The target is a Roadblock/LAMTOR2 domain-containing protein from a Deltaproteobacteria bacterium: MSKLPDRRRRRSHDVFEAIGFQLQACTEDAGLDAMVVADEDGLCLAAAGPADRCGEIAAHLPILGRQPGGFRGVLLADDGGIPADVQRFLIDGSELYVCAIGGDEDLRARQIARSIRGCARILASV
The binder is a nanobody, and its starting sequence is: QVQLVESGGGLVQAGGSLRLSCAASGSLSSIDFFGWYRQAPGKQRELVAAITRSGILIYADSVKGRFTLSRDNAKNTVYLQMNSLKPEDTAVYYCNVLKGGFYWGQGTQVTVSS

In silico complex, binder last:
């Protein structure tokens, strides 16, 4: 991503903004607390939820998403735990990671699958 | 450079408890990630519990509410308190640190009999 020309870099920004809008729709439709997409280095590419928290979560997604079958568990902070699912997926040979936070297990799984399909559609349009 | 030594494994009956320890030979300050992993026979190594640089605790669903990760900075040691143990918790448990690279201990065997 960092080696794209300036025009391609601006185009990539528009693509990840579109992914962010889709994550927001997924999050709202399922009553989740957040969704985050990160690259293999843990850079937040798109998110729905509090920006500073999503950036922190993104940094750990490559570790969590590389677990066998992905990661399903609880993130515990000062004020309690919240369920989270993390999955790794591939777009054109690039590793990406998606996280869904909150809600129930079936809703997180459905919105993860929806988000992966959306990322594939949006990234294929460039 | 960080060297990690796990201890506290053993044989215990289902419903019992064990406390694993991971002692580090280098400072644990400024680590990016501290994790406990386990590997059962014929299975891939999986993350069980972790603590991030910012202090977020992470637990896999299979152990949430039963396992507790804690840290003693004075002893440069991290613990995994394992309660309500089940036969499916039987595995070799490894501690792991991410600090510029991944560092692994040699592992400690936990066996839970029914």
């Amino acid at each position: 991503m960092s080696k794209l020309p300036d025009r391609r870099r601006r185009r990539s920004h528009d693509v990840f903004e579109a992914i962010g809008f889709q994550l927001q729709a997924c999050t709202e439709d399922a009553g989740l607390d957040a969704m985050v997409v990160a690259d293999e280095d843990g850079l937040c590419l798109a998110a729905a939820g509090p920006a500073d928290r999503c950036g922190e979560i993104a940094a750990h997604l490559p570790i969590l998403g590389r677990q066998p079958g992905g990661f399903r568990g609880v993130l515990l902070a000062d004020d309690g735990g919240i369920p989270a699912d993390v999955q790794r997926f591939l777009i054109d040979g690039s590793e990406l990671y998606v996280c869904a936070i909150g809600g129930d297990e079936d809703l997180r799984a459905r919105q993860i699958a929806r988000s992966i399909r959306g990322c594939a559609r949006i990234l294929a349009s460039v | 450079q960080v060297q990690l030594v796990e201890s506290g494994g053993g044989l215990v009956q289902a419903g019992g408890s064990l406390r694993l320890s991971c002692a580090a030979s280098g400072s644990l300050s400024s680590i990016d990630f501290f994790g406990w992993y386990r590997q059962a026979p014929g299975k891939q190594r999986e993350l069980v519990a972790a603590i991030t640089r910012s202090g977020i605790l992470i637990y896999a669903d299979s152990v949430k509410g039963r396992f507790t990760l804690s840290r003693d900075n004075a002893k440069n040691t991290v613990y995994l308190q394992m309660n309500s143990l089940k036969p499916e918790d039987t595995a070799v448990y490894y501690c792991n640190v991410l600090k510029g690279g991944f560092y692994w201990g040699q592992g400690t065997q936990v066996t839970v009999s029914s």

Residues are counted sequentially along each chain as shown, not by an antibody numbering scheme. All structures and binding effects here are computed; nothing has been measured.

The site on the target has two sides joined by a short loop. A helix offers Glu56, His60, Ile63 and Leu64. The loop brings Gln67 and Pro68, and a strand follows from Phe71 to Ala77. Much of this surface is nonpolar, with polar or charged spots at Glu56, His60, Gln67 and Arg72.

In the starting model, the binder's CDR2 lies along the target's strand. The backbones of binder Leu57, Tyr59 and Asp61 hydrogen-bond with the backbones of target Leu76, Val74 and Arg72. Binder Ile58 sits against Leu64, Phe71 and Leu75, while Thr52 meets His60 and Ser54 hydrogen-bonds to Glu56. In CDR1, Phe33 covers Ile63. From the framework, Leu47 uses its backbone to hydrogen-bond to Gln67, Gln44 rests on Pro68, and Lys64 lies against Val74.

Q: Trial 1. Thr52, in CDR2, has a small side chain with a hydroxyl. What does Thr52→Val do, keeping the size but losing the hydroxyl?

A: The modelled interaction gets much weaker, so the starting design remains the best design so far. Thr52 lies against the target's His60, and Val52 still does. Binder Phe102 even picks up packing against Ile63. The listed contacts therefore don't explain the drop; the lost hydroxyl is the obvious chemical difference, but its role is unclear.

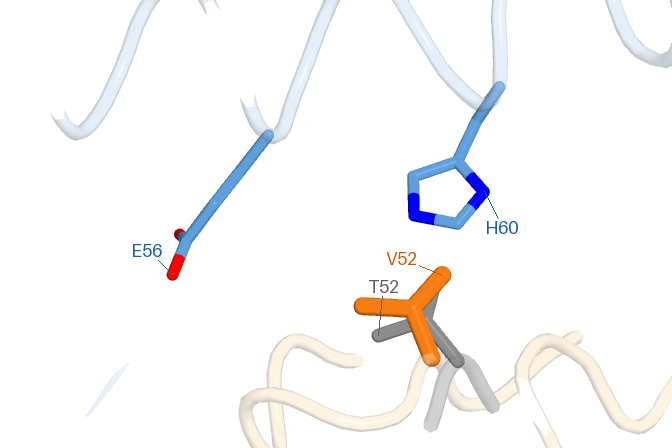
Close-up of Thr52→Val near target Glu56 and His60, with the old side chain gray, the new one orange and the target's residues blue. Throughout, dashed lines are the polar contacts of just the one model drawn; the discussion ignores those that don't recur across predictions.

Q: Trial 2. Two CDR2 positions change together: Ser54→Lys/Leu57→Ala. One side chain becomes long and positive, the other shrinks. What follows?

A: This pair is much less likely to bind, by the model, and it is not carried forward. Before, Ser54 hydrogen-bonds to Glu56, and Leu57 covers Leu76 while pairing with it through the backbone. Afterwards the model finds no dependable placement for the binder. Ala57 offers far less nonpolar surface than Leu, which may contribute, but the two changes can't be separated.

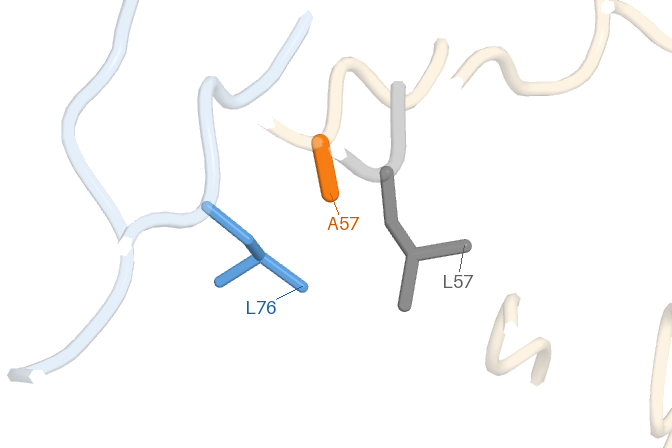
Close-up of Leu57→Ala beside target Leu76.

Q: Trial 3. Phe33 is an aromatic residue in CDR1. What does the larger aromatic ring system of Phe33→Trp bring?

A: The modelled interaction gets stronger, and the Trp33 design becomes the best design so far. Phe33 reaches only Ile63, whereas Trp33 covers both His60 and Ile63. Elsewhere, binder Tyr59 gains packing against Val74 and Phe102 against Ile63. A likely reason is size: the wider aromatic surface can span two helix residues at once.

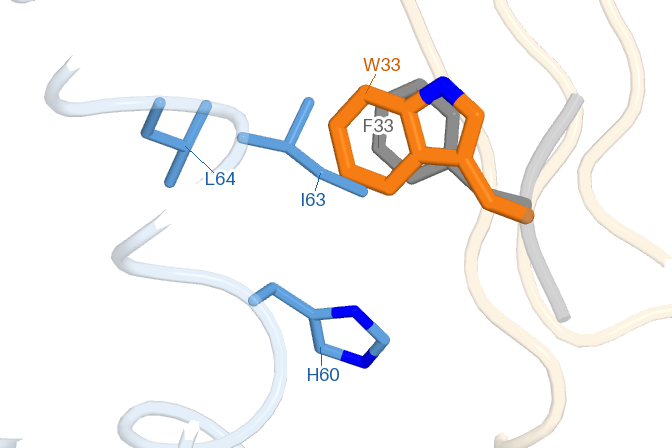
Close-up of Phe33→Trp near target His60, Ile63 and Leu64.

Q: Trial 4. Leu98 is a nonpolar residue in CDR3. How does the polar replacement Leu98→Asn fare?

A: The prediction hardly moves, and the best design so far is kept. Leu98 only grazes the target's Ile63, and Asn98 has no lasting contact with the target at all. Presumably there was little contact here to lose.

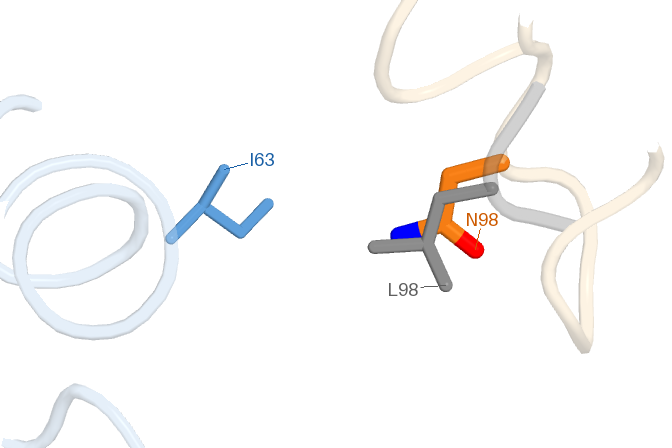
Close-up of Leu98→Asn near target Ile63.

Q: Trial 5. Thr52→Tyr/Ile58→Glu alters two CDR2 positions, adding bulk at one and a negative charge at the other. What is the effect?

A: The modelled interaction becomes much weaker, and the best design so far is unchanged. Thr52 had rested on His60, and Ile58 had filled a nonpolar patch made by Leu64, Phe71 and Leu75. With both changes, the predicted placement is no longer trustworthy. A charged Glu is probably a poor match for that greasy patch, though Tyr52 may share the blame.

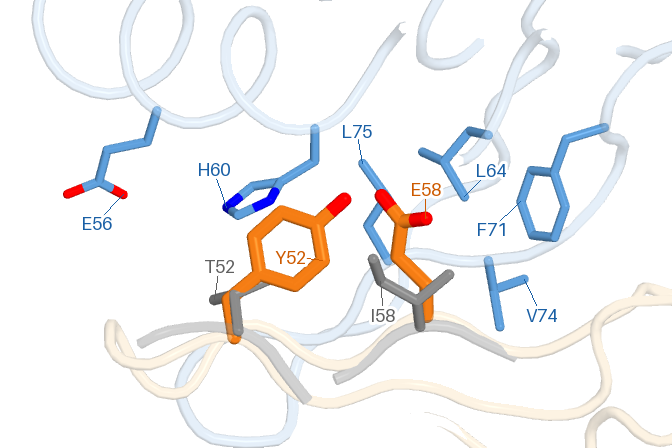
Close-up of Thr52→Tyr/Ile58→Glu, laid onto the earlier design's pose, with target Glu56, His60, Leu64, Phe71, Val74 and Leu75.

Q: Trial 6. Asp32→Pro/Ser54→Tyr pairs a CDR1 change with a CDR2 change. Can the design take a rigid residue at one position and a large aromatic at the other?

A: By the model, it is much less likely to bind, and the changes are dropped. In the best design so far, Asp32 lightly touches His60 and Ser54 lightly touches Glu56. The altered binder has no reliable modelled placement. Proline removes a negative charge and stiffens the backbone, while Tyr is far bulkier than Ser; either could be responsible.

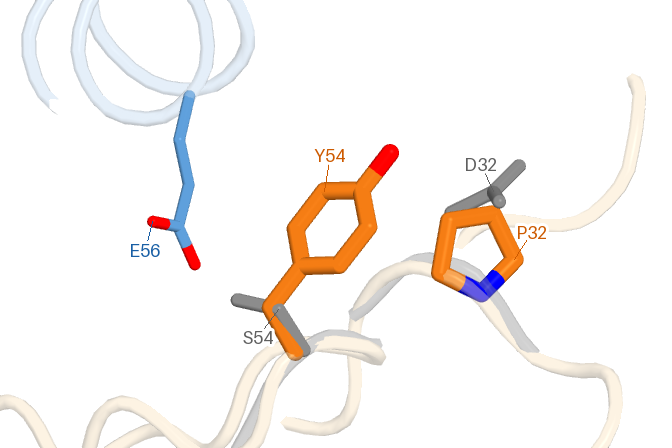
Close-up of Ser54→Tyr and Asp32→Pro, with target Glu56.

Q: Trial 7. Asp32 in CDR1 now changes alone. What does Asp32→Leu do, trading a negative charge for a nonpolar side chain?

A: The modelled interaction is much weaker again, so the best design so far stands. Asp32 has only a slight contact with His60, yet with Leu32 the model can't place the binder with any certainty. Losing the acid beside a histidine, which can carry positive charge, may be the cause.

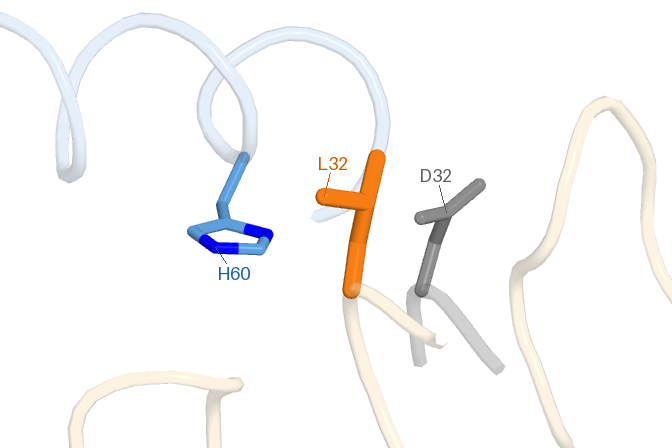
Close-up of Asp32→Leu near target His60.

Q: Trial 8. Ile58, in CDR2, faces the nonpolar patch. What happens with Ile58→Val, which is shorter by a single carbon?

A: A large drop: the variant is much less likely to bind, by the model, and is not kept. Ile58 had packed against Leu64, Phe71 and Leu75, but with Val58 no dependable placement emerges. The smaller side chain may fill the patch less well, although so large an effect from one carbon is surprising.

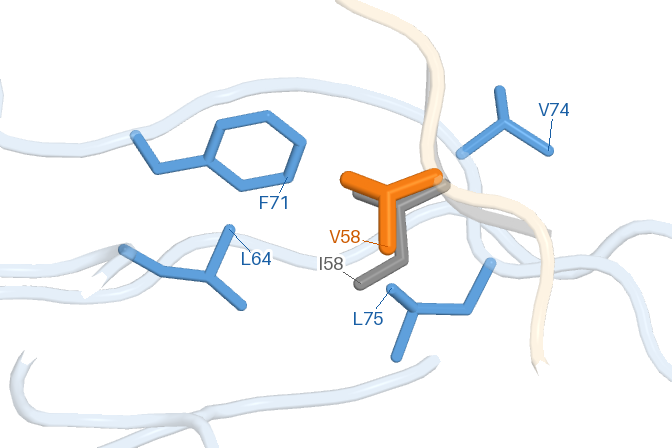
Close-up of Ile58→Val near target Leu64, Phe71, Val74 and Leu75.

Q: Trial 9. Ser54, in CDR2, sits near the target's Glu56. How does the longer, still uncharged Ser54→Gln compare?

A: The modelled interaction gets weaker, and Ser54 stays in the best design so far. Ser54 has a light contact with Glu56; Gln54 has light contacts with both Glu56 and His60. Extra reach has not become firm contact. One plausible cost is that a longer, more flexible side chain must be held in place.

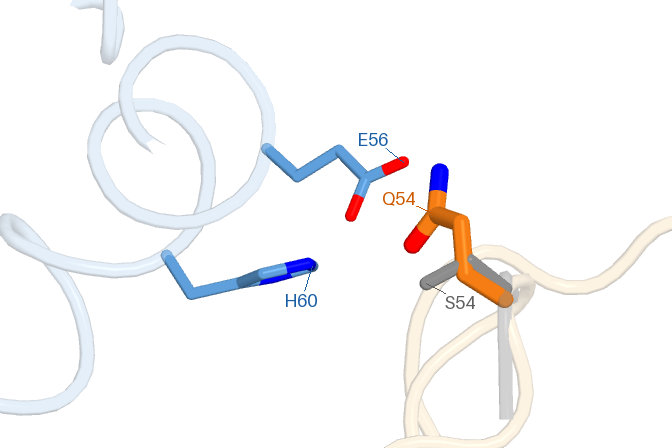
Close-up of Ser54→Gln near target Glu56 and His60.

Q: Trial 10. Position 98 in CDR3 is tried again, this time with a negative charge. What does Leu98→Asp do?

A: This variant is more likely to bind, by the model, and it becomes the best design so far, now carrying Trp33 and Asp98. The contacts don't show why. Leu98's slight touch on Ile63 disappears, Asp98 finds no lasting partner on the target, and Ile58 even gives up its packing on Leu64. Since Asn98 made little difference, polarity alone seems an insufficient answer.

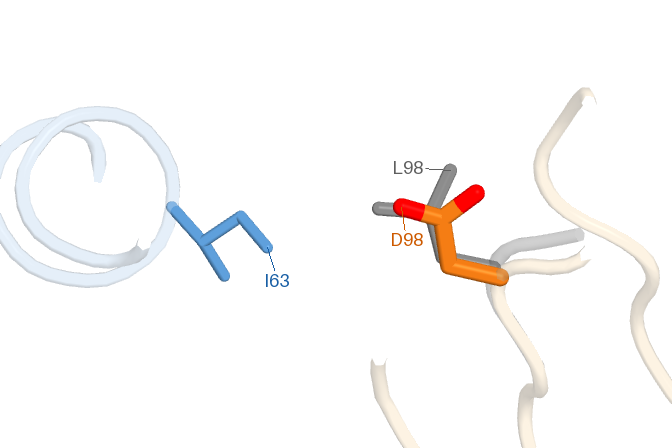
Close-up of Leu98→Asp near target Ile63.

Q: Trial 11. Thr52→Val returns, now alongside Trp33 and Asp98. Does the new background alter its effect?

A: The modelled interaction still gets weaker, and Thr52 is retained. Val52 keeps the packing on His60. Around it, the backbone of Ser54 gains a hydrogen bond to Glu56 and Ile58 regains Leu64, but Ile56 loses its packing on Glu56. With gains and losses mixed, the contacts don't account for the result.

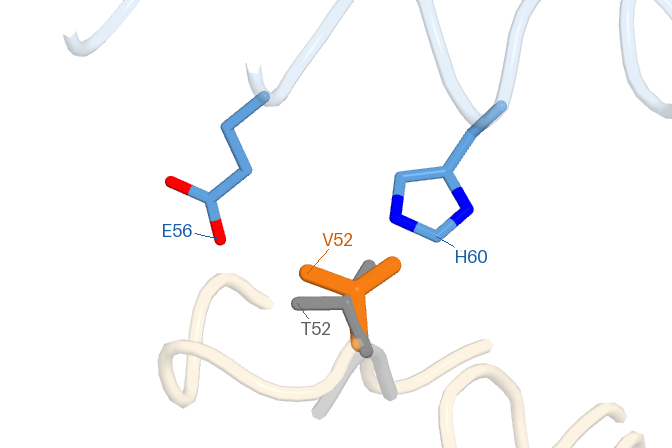
Close-up of Thr52→Val near target Glu56 and His60, in the later design.

Q: Trial 12. Asp32→Glu/Ile56→Leu joins a CDR1 change that keeps the negative charge to a CDR2 change that keeps the nonpolar character. What is the result?

A: The modelled interaction gets stronger, and both changes enter the best design so far. Glu32 still lightly touches His60, as Asp32 did. Ile56 had packed against Glu56; Leu56 instead makes light contacts with Glu56, Leu75, Leu76 and Ala77. Reaching more nonpolar neighbors may help, but the pair shares the credit.

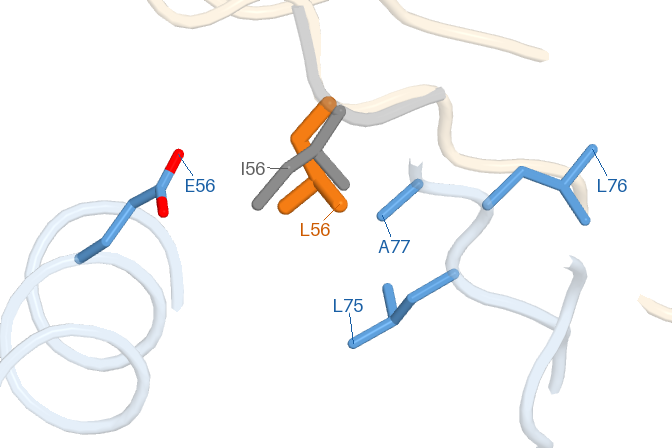
Close-up of Ile56→Leu near target Glu56, Leu75, Leu76 and Ala77.

Q: Trial 13. Ser30 is a small polar residue in CDR1. What does adding a negative charge with Ser30→Asp do?

A: Essentially nothing changes in the prediction, and Ser30 stays. Neither Ser30 nor Asp30 has a lasting contact with the target. That distance probably explains the indifference.

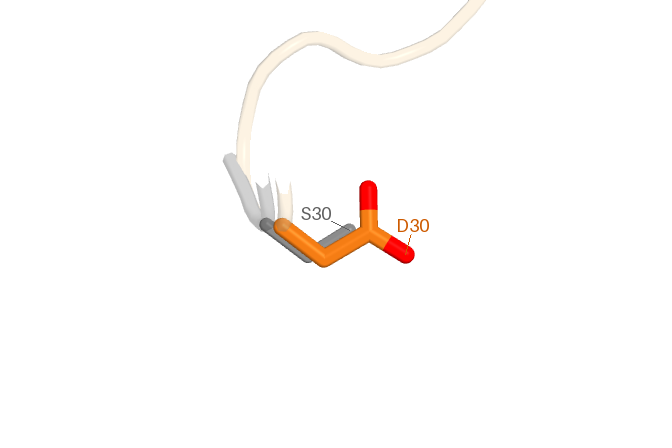
Close-up of Ser30→Asp, with no target residue close enough to be drawn.

Q: Trial 14. Next door in CDR1, Ser29→Ala removes a hydroxyl. Does the model respond?

A: Again the predicted binding is about level, so the best design so far remains as it was. Both Ser29 and Ala29 lack steady contact with the target, which leaves the hydroxyl with no evident job at the interface.

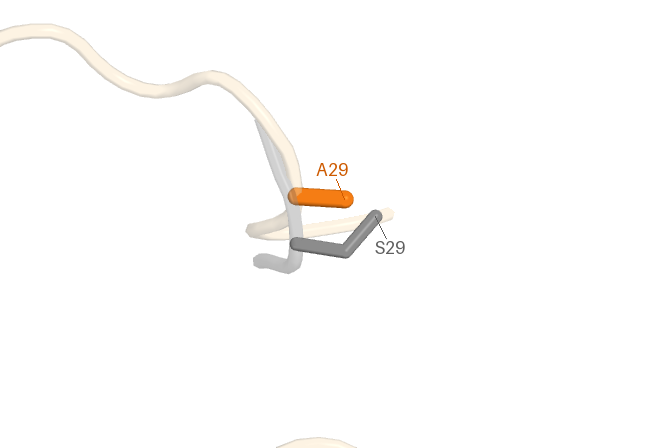
Close-up of Ser29→Ala, with no target residue close enough to be drawn.

Q: Trial 15. Ile58→Leu keeps the number of carbons in this CDR2 side chain but moves the branch. Is shape important here?

A: The modelled interaction gets weaker, and Ile58 is kept. In the current best design, Ile58 packs against Phe71 and Leu75. Leu58 holds Leu75 but exchanges Phe71 for Leu64. With size and polarity nearly matched, the side chain's shape is the likely difference.

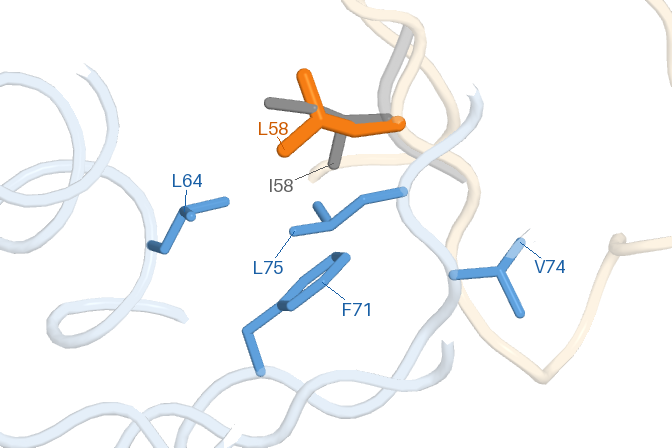
Close-up of Ile58→Leu near target Leu64, Phe71, Val74 and Leu75.

Q: Trial 16. Leu56→Ile/Phe102→Leu restores the original CDR2 residue and replaces an aromatic in CDR3. How does the pair do?

A: It is much less likely to bind, by the model, and neither change is adopted. Ile56 packs on Glu56 but gives up the light contacts with Leu75, Leu76 and Ala77. Phe102 had packed on Ile63, and Leu102 has no lasting contact. Less nonpolar contact at both positions may matter, but their shares are unknown.

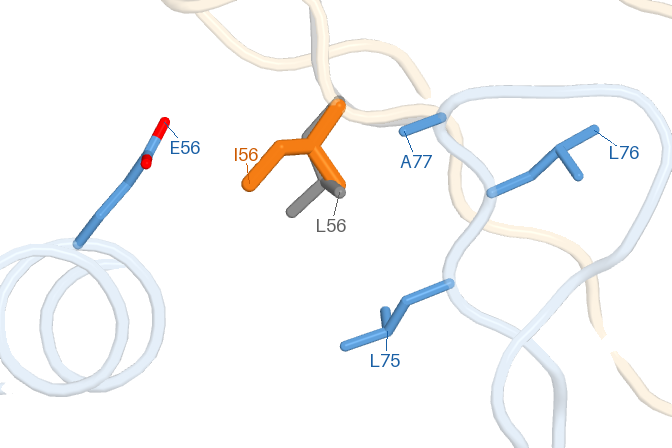
Close-up of Leu56→Ile near target Glu56, Leu75, Leu76 and Ala77.

Q: Trial 17. Phe34→Leu/Phe102→Asn removes an aromatic from CDR1 and another from CDR3. What does the model make of it?

A: Predicted binding stays about the same, so the best design so far is unchanged. Position 34 has no steady target contact before or after. Asn102 loses Phe102's packing on Ile63, while Leu56 gains packing on Leu75. That gain may offset the loss, so contact at position 102 doesn't look indispensable.

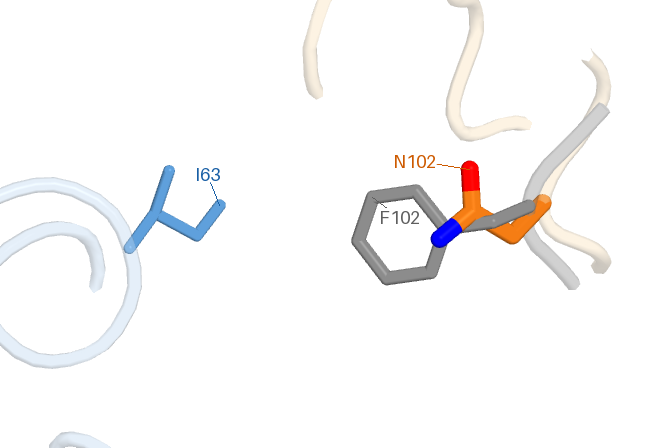
Close-up of Phe102→Asn near target Ile63.

Q: Trial 18. Ser30→Asp/Thr52→Val combines two changes already seen, one in CDR1 and one in CDR2. What happens when they appear together?

A: The prediction holds roughly level, and the best design so far stays. Asp30 still has no steady contact, and Val52 rests on His60 just as Thr52 does. Leu56 gains packing on Ala77, which might compensate for a cost at position 52. The evidence doesn't settle it.

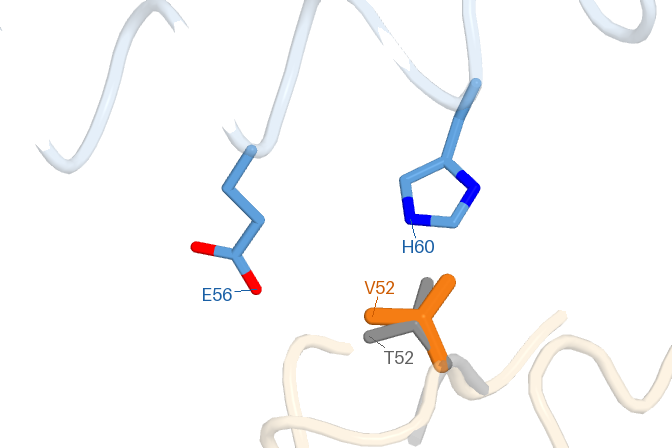
Close-up of Thr52→Val near target Glu56 and His60, from the variant that also carries Ser30→Asp.

The overall best is the design from trial 12, with Phe33→Trp, Leu98→Asp, Asp32→Glu and Ile56→Leu. By the model, it is far more likely to bind than the starting design: QVQLVESGGGLVQAGGSLRLSCAASGSLSSIEWFGWYRQAPGKQRELVAAITRSGLLIYADSVKGRFTLSRDNAKNTVYLQMNSLKPEDTAVYYCNVDKGGFYWGQGTQVTVSS

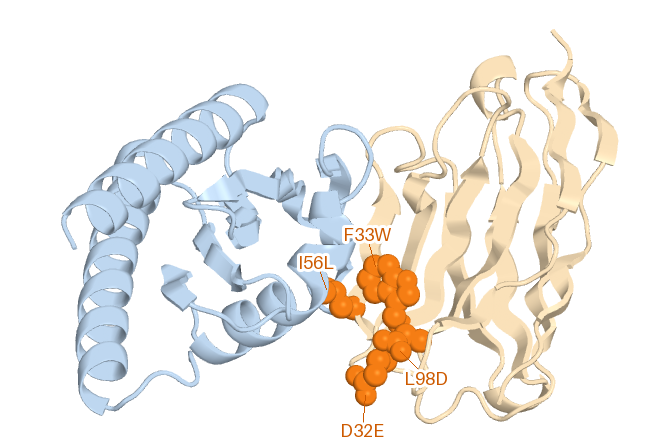
The whole final complex, with the target pale blue, the binder pale orange and the side chains that differ from the start shown as orange spheres.

What does this target want from a binder? The predictions favor a CDR2 that lies along the target's strand, with the backbones of Leu57, Tyr59 and Asp61 pairing with Leu76, Val74 and Arg72. Leu47, Gln44 and Lys64 extend the contact from the framework, but they were never varied, so their importance is untested. Leu57 was changed only alongside Ser54, so its own weight is uncertain too.

Position 58 is the most exacting nonpolar spot. Ile is favored there, Val and Leu both do worse, and Glu fails in a pair. At position 33, a broad aromatic that covers His60 and Ile63 is preferred. Position 32, near His60, appears to want an acid: Leu is strongly disfavored, while Glu is accepted as part of an improved pair.

Position 54 favors a small Ser near Glu56. Gln is worse, and the pairs bringing in Lys or Tyr fail. Thr is the safer choice at position 52, since Val is worse in two backgrounds, although it is neutral alongside Asp30. Leu at position 56 is promising but was never tested alone. Asp suits position 98 for reasons the contacts don't reveal.

Positions 29 and 30 tolerate the changes tried and offer little leverage. Position 102 is ambiguous, because both of its replacements came with other changes. Above all, the predictions advise against putting charge into the nonpolar patch, trimming Ile58, or removing the acid at position 32.